# A nanobody interface with the RQC P-site tRNA stabilizing factor

This site on the RQC P-site tRNA stabilizing factor from Eubacteriales posed a mixed chemical problem: a binder had to cover hydrophobic side chains while accommodating neighbouring lysines and arginines, whose charges are costly to bury unpaired.

Target sequence: MRLDKYLKISRLIKRRTVANDACDAGRVSVNGKPAKAHTAVSVGDVIRIAFGNNTVKVRVTEVKETMKKDEAREMYEVLTDEVEDHEEKTD

Starting nanobody sequence: EVQLVESGGGLVQPGGSLTLSCAASGFTLDDTLSAWYRQAPGKKRELVAFIIGDIRTYYMDSVKGRFTISRDNAKNSVYLQMNSLRAEDTAVYYCAAFDYALFSISWGQGTLVTVSS

Computed backbone of the complex, before any changes:
Amino acid sequence: MRLDKYLKISRLIKRRTVANDACDAGRVSVNGKPAKAHTAVSVGDVIRIAFGNNTVKVRVTEVKETMKKDEAREMYEVLTDEVEDHEEKTD
Amino acid sequence: EVQLVESGGGLVQPGGSLTLSCAASGFTLDDTLSAWYRQAPGKKRELVAFIIGDIRTYYMDSVKGRFTISRDNAKNSVYLQMNSLRAEDTAVYYCAAFDYALFSISWGQGTLVTVSS
Repeated sequence: MRLDKYLKISRLIKRRTVANDACDAGRVSVNGKPAKAHTAVSVGDVIRIAFGNNTVKVRVTEVKETMKKDEAREMYEVLTDEVEDHEEKTD
Repeated sequence: EVQLVESGGGLVQPGGSLTLSCAASGFTLDDTLSAWYRQAPGKKRELVAFIIGDIRTYYMDSVKGRFTISRDNAKNSVYLQMNSLRAEDTAVYYCAAFDYALFSISWGQGTLVTVSS
């Protein structure tokens, strides 16, 4: 599945066009590599999403092409040992 | 226009409870990462809790079991229920939301929580 579609279906980034732009801006990586919107996503992949001076890291647990509202939370797990709060050096 | 407005801070005794509220306008919280941060006098701002997609939450160790983050998408608001408050919880509490369209964190102005006898 394309990364931008996965981010939308999983509700990590609700709008596919915004998910595409986030990839192009370098805010999303897959398995430690900067990713493009068309990057393939498979179960077991680790996705990082930057927000300010923080990151969130998730492991893909399910990949579905269909939009089932109750299942979005089952598509990934948050890796709590990888949520870091880095001190921002900018004023 | 993106705006976050906090409320619910105040003076409370140790062991007491408060509910902080944060109302958002100009964007939809249900597709953001929403968070509460706090900053005590003379200390660095620290992440307290966050919620992703209204179903996944994270808490710093010192507040686990005492604080609960939740989001009401119909009211476009995020909440922090704080129970069993301690003096070390005294801080200015900030609502924050990561806006994916702007690639930035929006901050509220903060609400003061004082836990004192």

All structures and changes in binding came from computation, not measurement. Residues were numbered sequentially along each chain, without an antibody numbering scheme. Each trial mutated the best nanobody so far, termed the baseline, which was replaced only when predicted binding improved.

## The three CDR loops

Trial 1 introduced p.Asp31Tyr/p.Ile55Trp/p.Tyr100Met/p.Phe103Gln. The original residues contacted, respectively, target Lys14, Arg73, Leu12 with Ile13, and a patch comprising Asp21, Ala22 and Arg27. Binding of this variant was expected to decrease relative to the baseline. It could not be placed reliably, and no single mutation could be blamed.

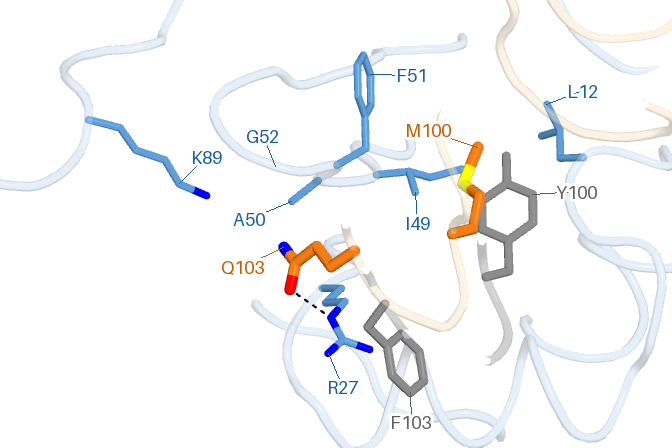
Binder p.Phe103Gln/p.Tyr100Met with target Leu12, Arg27 and Phe51, showing old side chains in gray, new ones in orange and target residues in blue. These views use one predicted model apiece and draw its polar contacts as dashes; some don't hold up in repeat predictions, and the text doesn't count them.

In trial 2, p.Leu33Ile/p.Ile55His replaced a leucine lying against target Phe51 and Val56 and an isoleucine against target Arg73. The change did not appreciably alter predicted affinity. The variant's orientation was too uncertain to assign contacts.

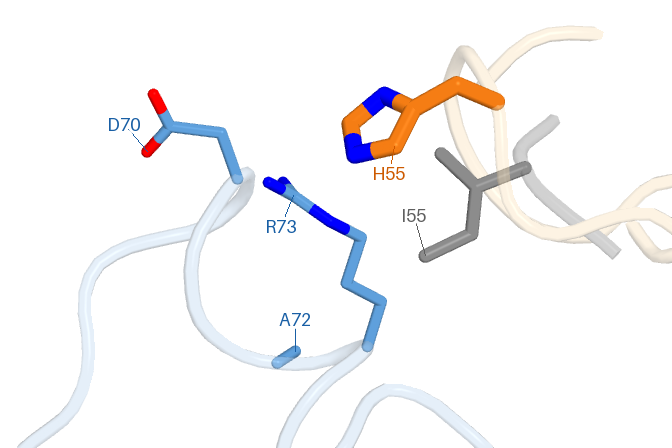
Binder p.Ile55His with target Asp70, Ala72 and Arg73.

Trial 3 made p.Ala101Val in CDR3, where alanine grazed target Val18. Placed in the baseline, it left modelled binding about where it was. Valine found no lasting partner, and contacts gained elsewhere, including a salt bridge from binder Asp31 to target Arg15, brought no evident benefit.

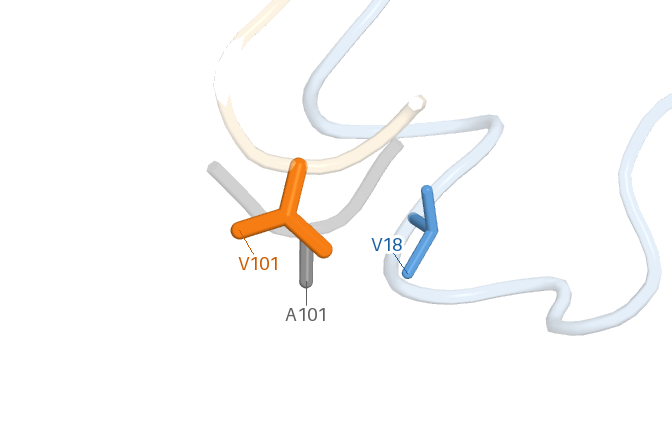
Binder p.Ala101Val with target Val18.

Trial 4 tested p.Asp30Phe/p.Arg56Val/p.Phe103Gln. Binder Asp30 had paired with target Lys14, Arg56 had hydrogen-bonded to the target backbone at Arg73 and Tyr76, and Phe103 had covered the patch around target Ala22. Binding was expected to fall below the baseline. No dependable structure emerged, but losing a salt bridge or nonpolar packing may have contributed.

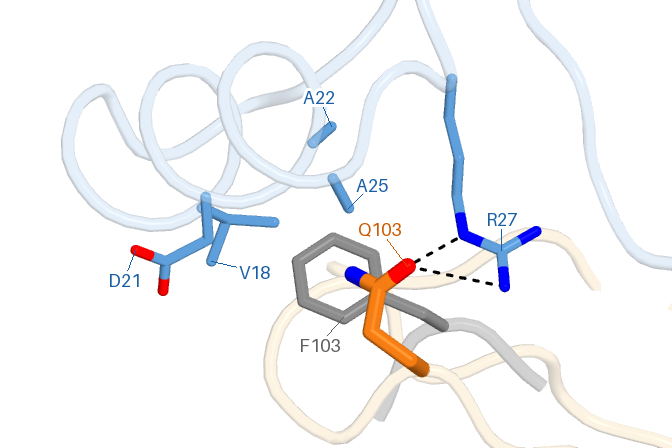
Binder p.Phe103Gln with target Asp21, Ala22 and Arg27.

Trial 5 combined p.Ile55Arg/p.Phe98Ser/p.Ala101Trp/p.Ile105Leu, at positions facing target Arg73, Phe51, Val18 and Gly52, respectively. The change lowered predicted affinity. Although the new contacts were unresolved, possible causes included adding positive charge near target Arg73 and removing an aromatic partner of target Phe51.

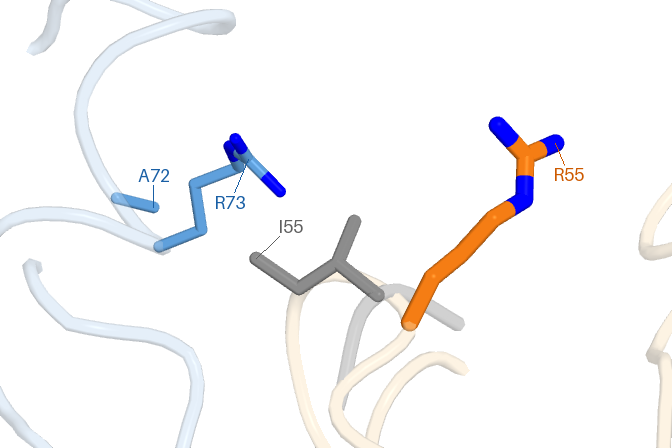
Binder p.Ile55Arg, superimposed on the earlier pose, with target Ala72 and Arg73.

Trial 6 introduced p.Asp31Glu/p.Leu33Ile/p.Tyr100Leu. The aspartate had touched target Lys14, the leucine target Phe51 and Val56, and the tyrosine target Leu12 and Ile13, with a hydrogen bond to the Leu12 backbone. The mutations left computed binding essentially unchanged. In a shifted pose, binder Glu31 formed a salt bridge with target Arg15, while Ile33 and Leu100 met target Phe51 and Ile13. Binder Arg56 lost both hydrogen bonds to the target backbone, so gains and losses may have cancelled.

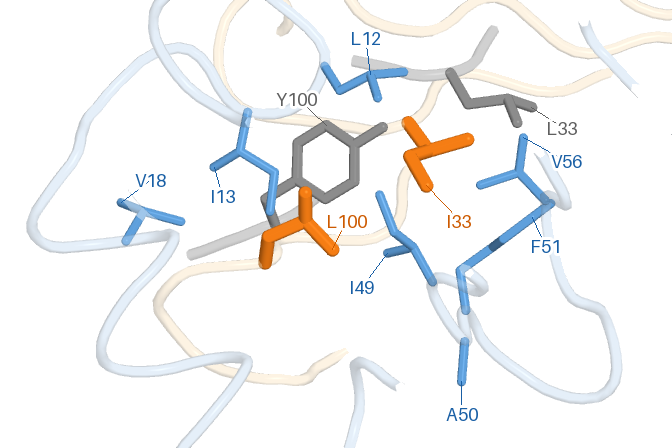
Binder p.Tyr100Leu/p.Leu33Ile with target Leu12, Ile13, Phe51 and Val56.

Trial 7, p.Ala101Met, lengthened the side chain that brushed target Val18. Binding was expected to stay roughly level with the baseline. Whether methionine reached the target remained uncertain.

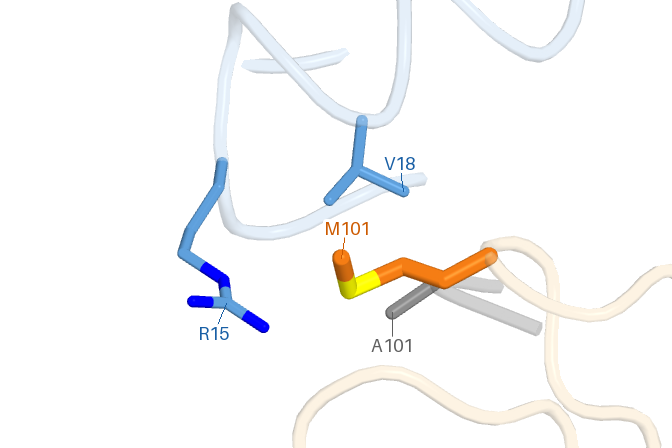
Binder p.Ala101Met with target Arg15 and Val18.

Trial 8 made p.Asp31Glu alone, beside target Lys14. The change had little effect on predicted affinity. Its contacts could not be established, although retaining the negative charge might explain the tolerance.

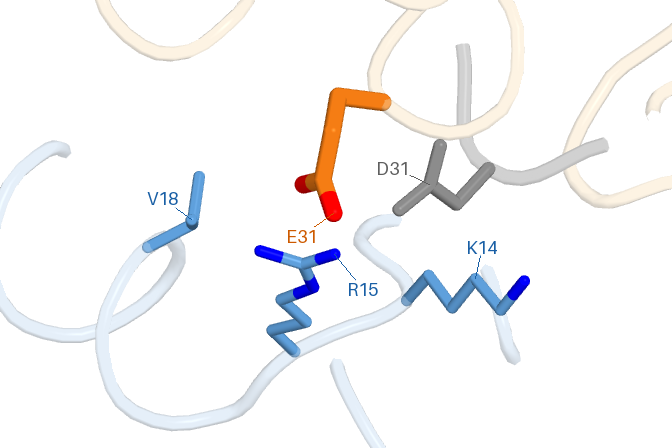
Binder p.Asp31Glu with target Lys14, Arg15 and Val18.

In trial 9, p.Leu33Ile/p.Phe98Met altered two residues resting on target Phe51. Together they left modelled binding near the baseline. Both replacements still touched that ring, although Ile33 lacked leucine's contact with target Val56. The ring apparently accepted more than one hydrophobic shape.

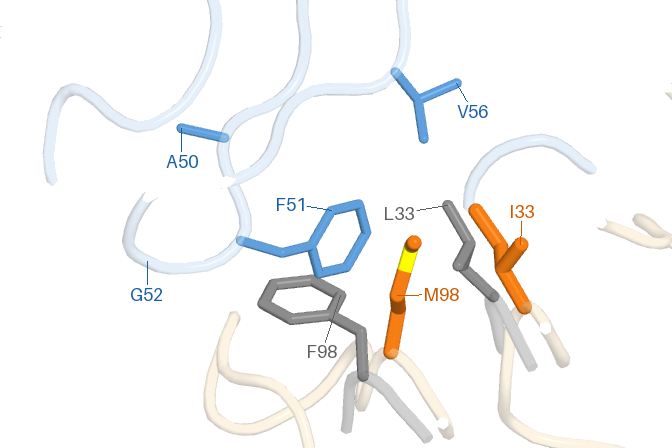
Binder p.Phe98Met/p.Leu33Ile with target Phe51, Gly52 and Val56.

## CDR2 and the adjoining loops

Trial 10, p.Ile55Phe, put an aromatic ring where isoleucine had met target Arg73. Binding was expected to remain about level. No reliable geometry was available to explain this.

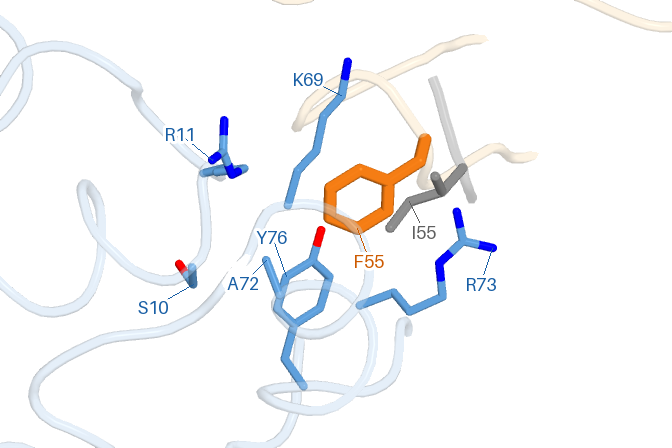
Binder p.Ile55Phe with target Lys69, Arg73 and Tyr76.

Trial 11 tested p.Phe50Val/p.Tyr58His/p.Tyr100Asn. Binder Phe50 had skimmed target Val56 and Val83, Tyr58 had touched target Thr80, and Tyr100 had covered target Leu12 and Ile13. The change decreased predicted affinity. The complex was poorly defined, but a small polar asparagine may have been ill suited to that aliphatic patch.

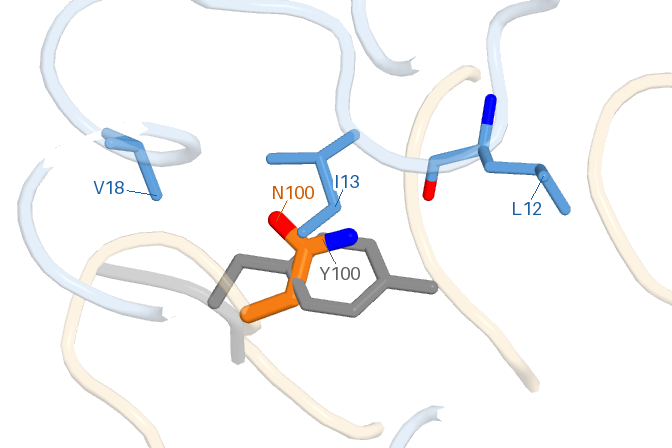
Binder p.Tyr100Asn, superimposed on the earlier pose, with target Leu12, Ile13 and Val18.

Trial 12 introduced p.Asp31Glu/p.Leu33Ile/p.Arg56Ala/p.Tyr100Leu. This repeated trial 6 and also shortened the arginine that lay across target Tyr76 and Val78 and bonded to the nearby backbone. The set shifted predicted binding favorably and became the baseline.

The pose moved, with binder Glu31 again pairing with target Arg15, and Ile33 and Leu100 meeting target Phe51 and Ile13. Binder Ala56 retained contact with target Tyr76. Only p.Arg56Ala distinguished this variant from trial 6, so it accounted for the gain in this background. An arginine deprived of its hydrogen bonds may have been merely a bulky charge beside a basic surface.

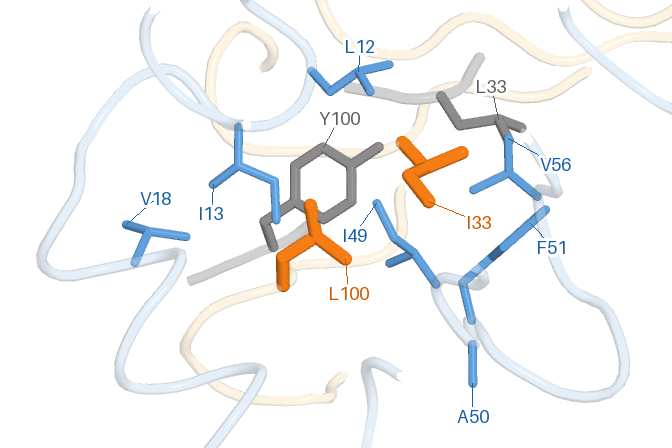
Binder p.Tyr100Leu/p.Leu33Ile with target Ile13, Val18, Phe51 and Val56.

Trial 13 made p.Ile55His, where isoleucine now touched target Ala72 and Arg73. Binding was expected to increase, and the mutation was carried forward. Histidine stayed against Arg73, while binder Asp30 and Asp54 gained salt bridges to target Lys14 and Arg11. The benefit may have been indirect and dependent on the shifted pose, since trial 2 had included this mutation without a gain.

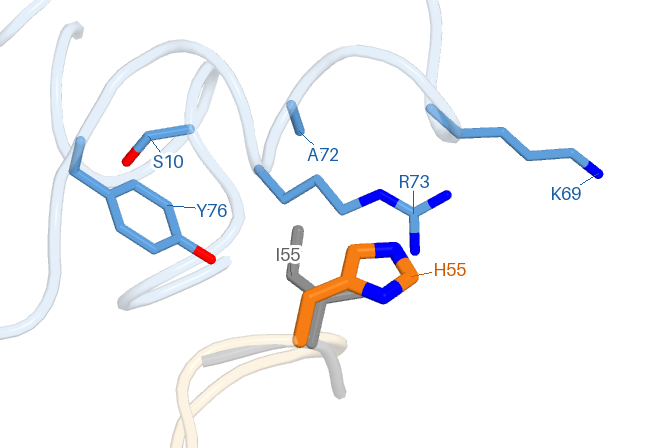
Binder p.Ile55His with target Lys69, Ala72, Arg73 and Tyr76.

In trial 14, p.Tyr58Asn replaced a tyrosine that by then hydrogen-bonded to target Glu82. The change increased predicted affinity and was retained. Asparagine rested against target Thr80 instead. A smaller residue may have fitted this loop more easily, although the contacts alone did not explain the gain.

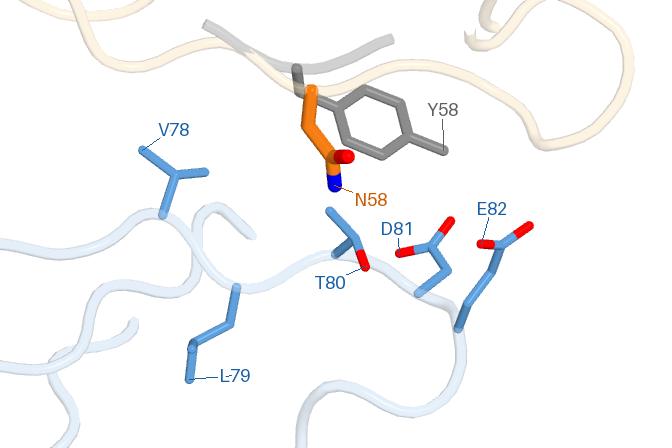
Binder p.Tyr58Asn with target Val78, Thr80 and Glu82.

## CDR3 and the facing helix

Trial 15, p.Phe103Leu, removed a ring lying on target Ala22, Ala25 and Arg27. It left modelled binding about where it was and was not kept. Leucine retained only the Arg27 contact. New interactions elsewhere, including a hydrogen bond from binder Asn58 to the backbone of target Leu79, possibly compensated.

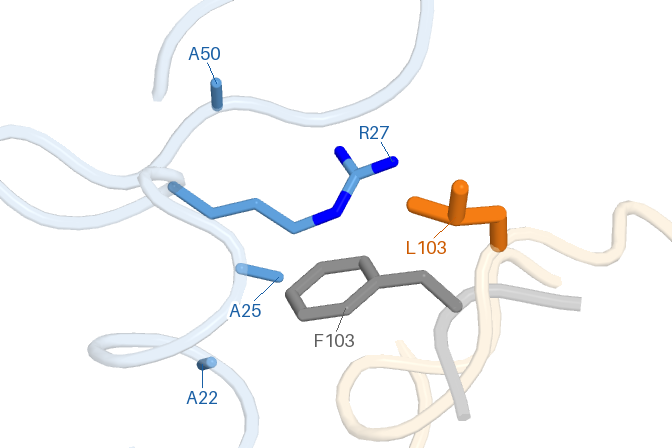
Binder p.Phe103Leu with target Ala22, Ala25 and Arg27.

Trial 16 tested p.Ala101Val/p.Leu102Ser. The alanine had rested on target Val18, whereas the leucine had no consistent partner. Binding was expected to rise, and this variant became the baseline. Binder Val101 met target Asp21, the Ser102 backbone hydrogen-bonded to target Arg27, and Leu100 reached target Val18. The loop may have settled differently, although neither mutation was tested alone in this background.

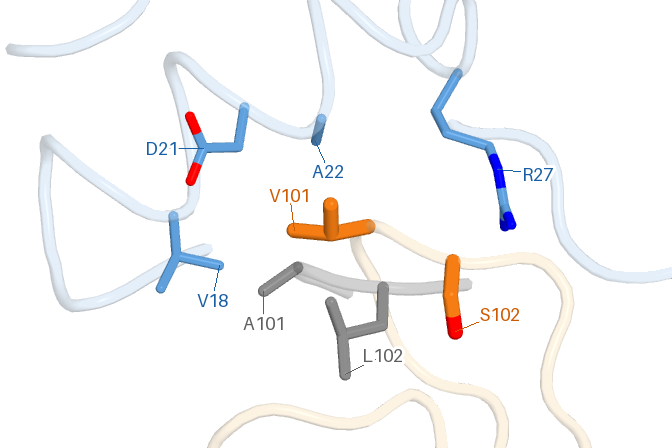
Binder p.Ala101Val/p.Leu102Ser with target Val18, Asp21 and Arg27.

Trial 17 combined p.Thr32Ala/p.Phe103Leu/p.Ile105Met. Of the replaced residues, only phenylalanine held a steady contact, with target Arg27. The change greatly increased predicted affinity and was retained. Binder Leu103 lay against target Ala22, Met105 grazed target Phe51 and Gly52, and Ala32 had no persistent partner.

Elsewhere, binder Glu31 and Ile33 gained contacts with target Lys14 and Val56. Binder Asp54 lost a salt bridge to target Lys14 but formed a backbone-to-backbone hydrogen bond with target Arg11. These changes suggested an adjustment across all three loops, with no single mutation demonstrably responsible.

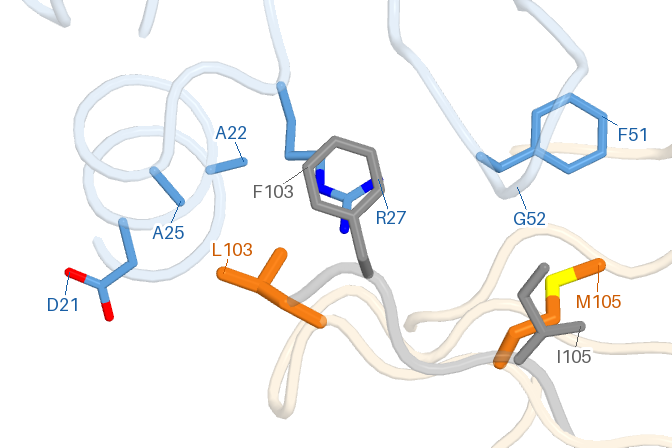
Binder p.Phe103Leu/p.Ile105Met with target Ala22, Arg27, Phe51 and Gly52, the old binder superimposed on the new pose.

## The assembled interface

Trial 17 gave the best design overall, with a confidently modelled interface and predicted binding far better than that of the starting nanobody.

Final nanobody sequence: EVQLVESGGGLVQPGGSLTLSCAASGFTLDEAISAWYRQAPGKKRELVAFIIGDHATNYMDSVKGRFTISRDNAKNSVYLQMNSLRAEDTAVYYCAAFDLVSLSMSWGQGTLVTVSS

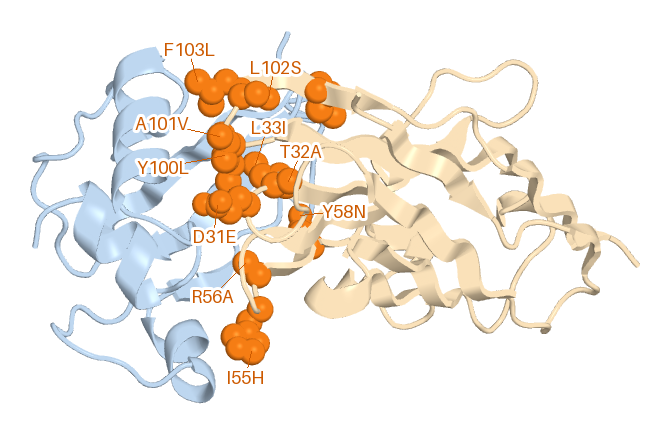
The final complex, with the target pale blue, the binder pale orange and side chains differing from the start as orange spheres.

The predictions favored a hydrophobic centre with acidic partners for the target's basic residues. Binder Ile33, Phe50, Ile52 and Phe98 together covered target Leu12, Phe51 and Val56, while Asp30, Glu31 and Asp54 paired with target Lys14, Arg15 and Arg11. Framework Tyr37 added a hydrogen bond to target Asn54.

In CDR2, the preferred combination was histidine at 55, hydrogen-bonding to target Arg73 and the Lys69 backbone, a small alanine at 56 against target Tyr76, and a compact asparagine at 58 against target Val78. In CDR3, aliphatic Leu103 met target Ala22, whereas binder positions 100 to 102 were not among the final steady contacts.

The predictions disfavored combinations that replaced CDR1 acids with aromatics or put polar residues at binder positions 98, 100 or 103, although none of those mutations was tested alone. Extra hydrophobic bulk at 55 or 101 offered no computed advantage by itself, and several retained mutations were favored only once other positions had changed.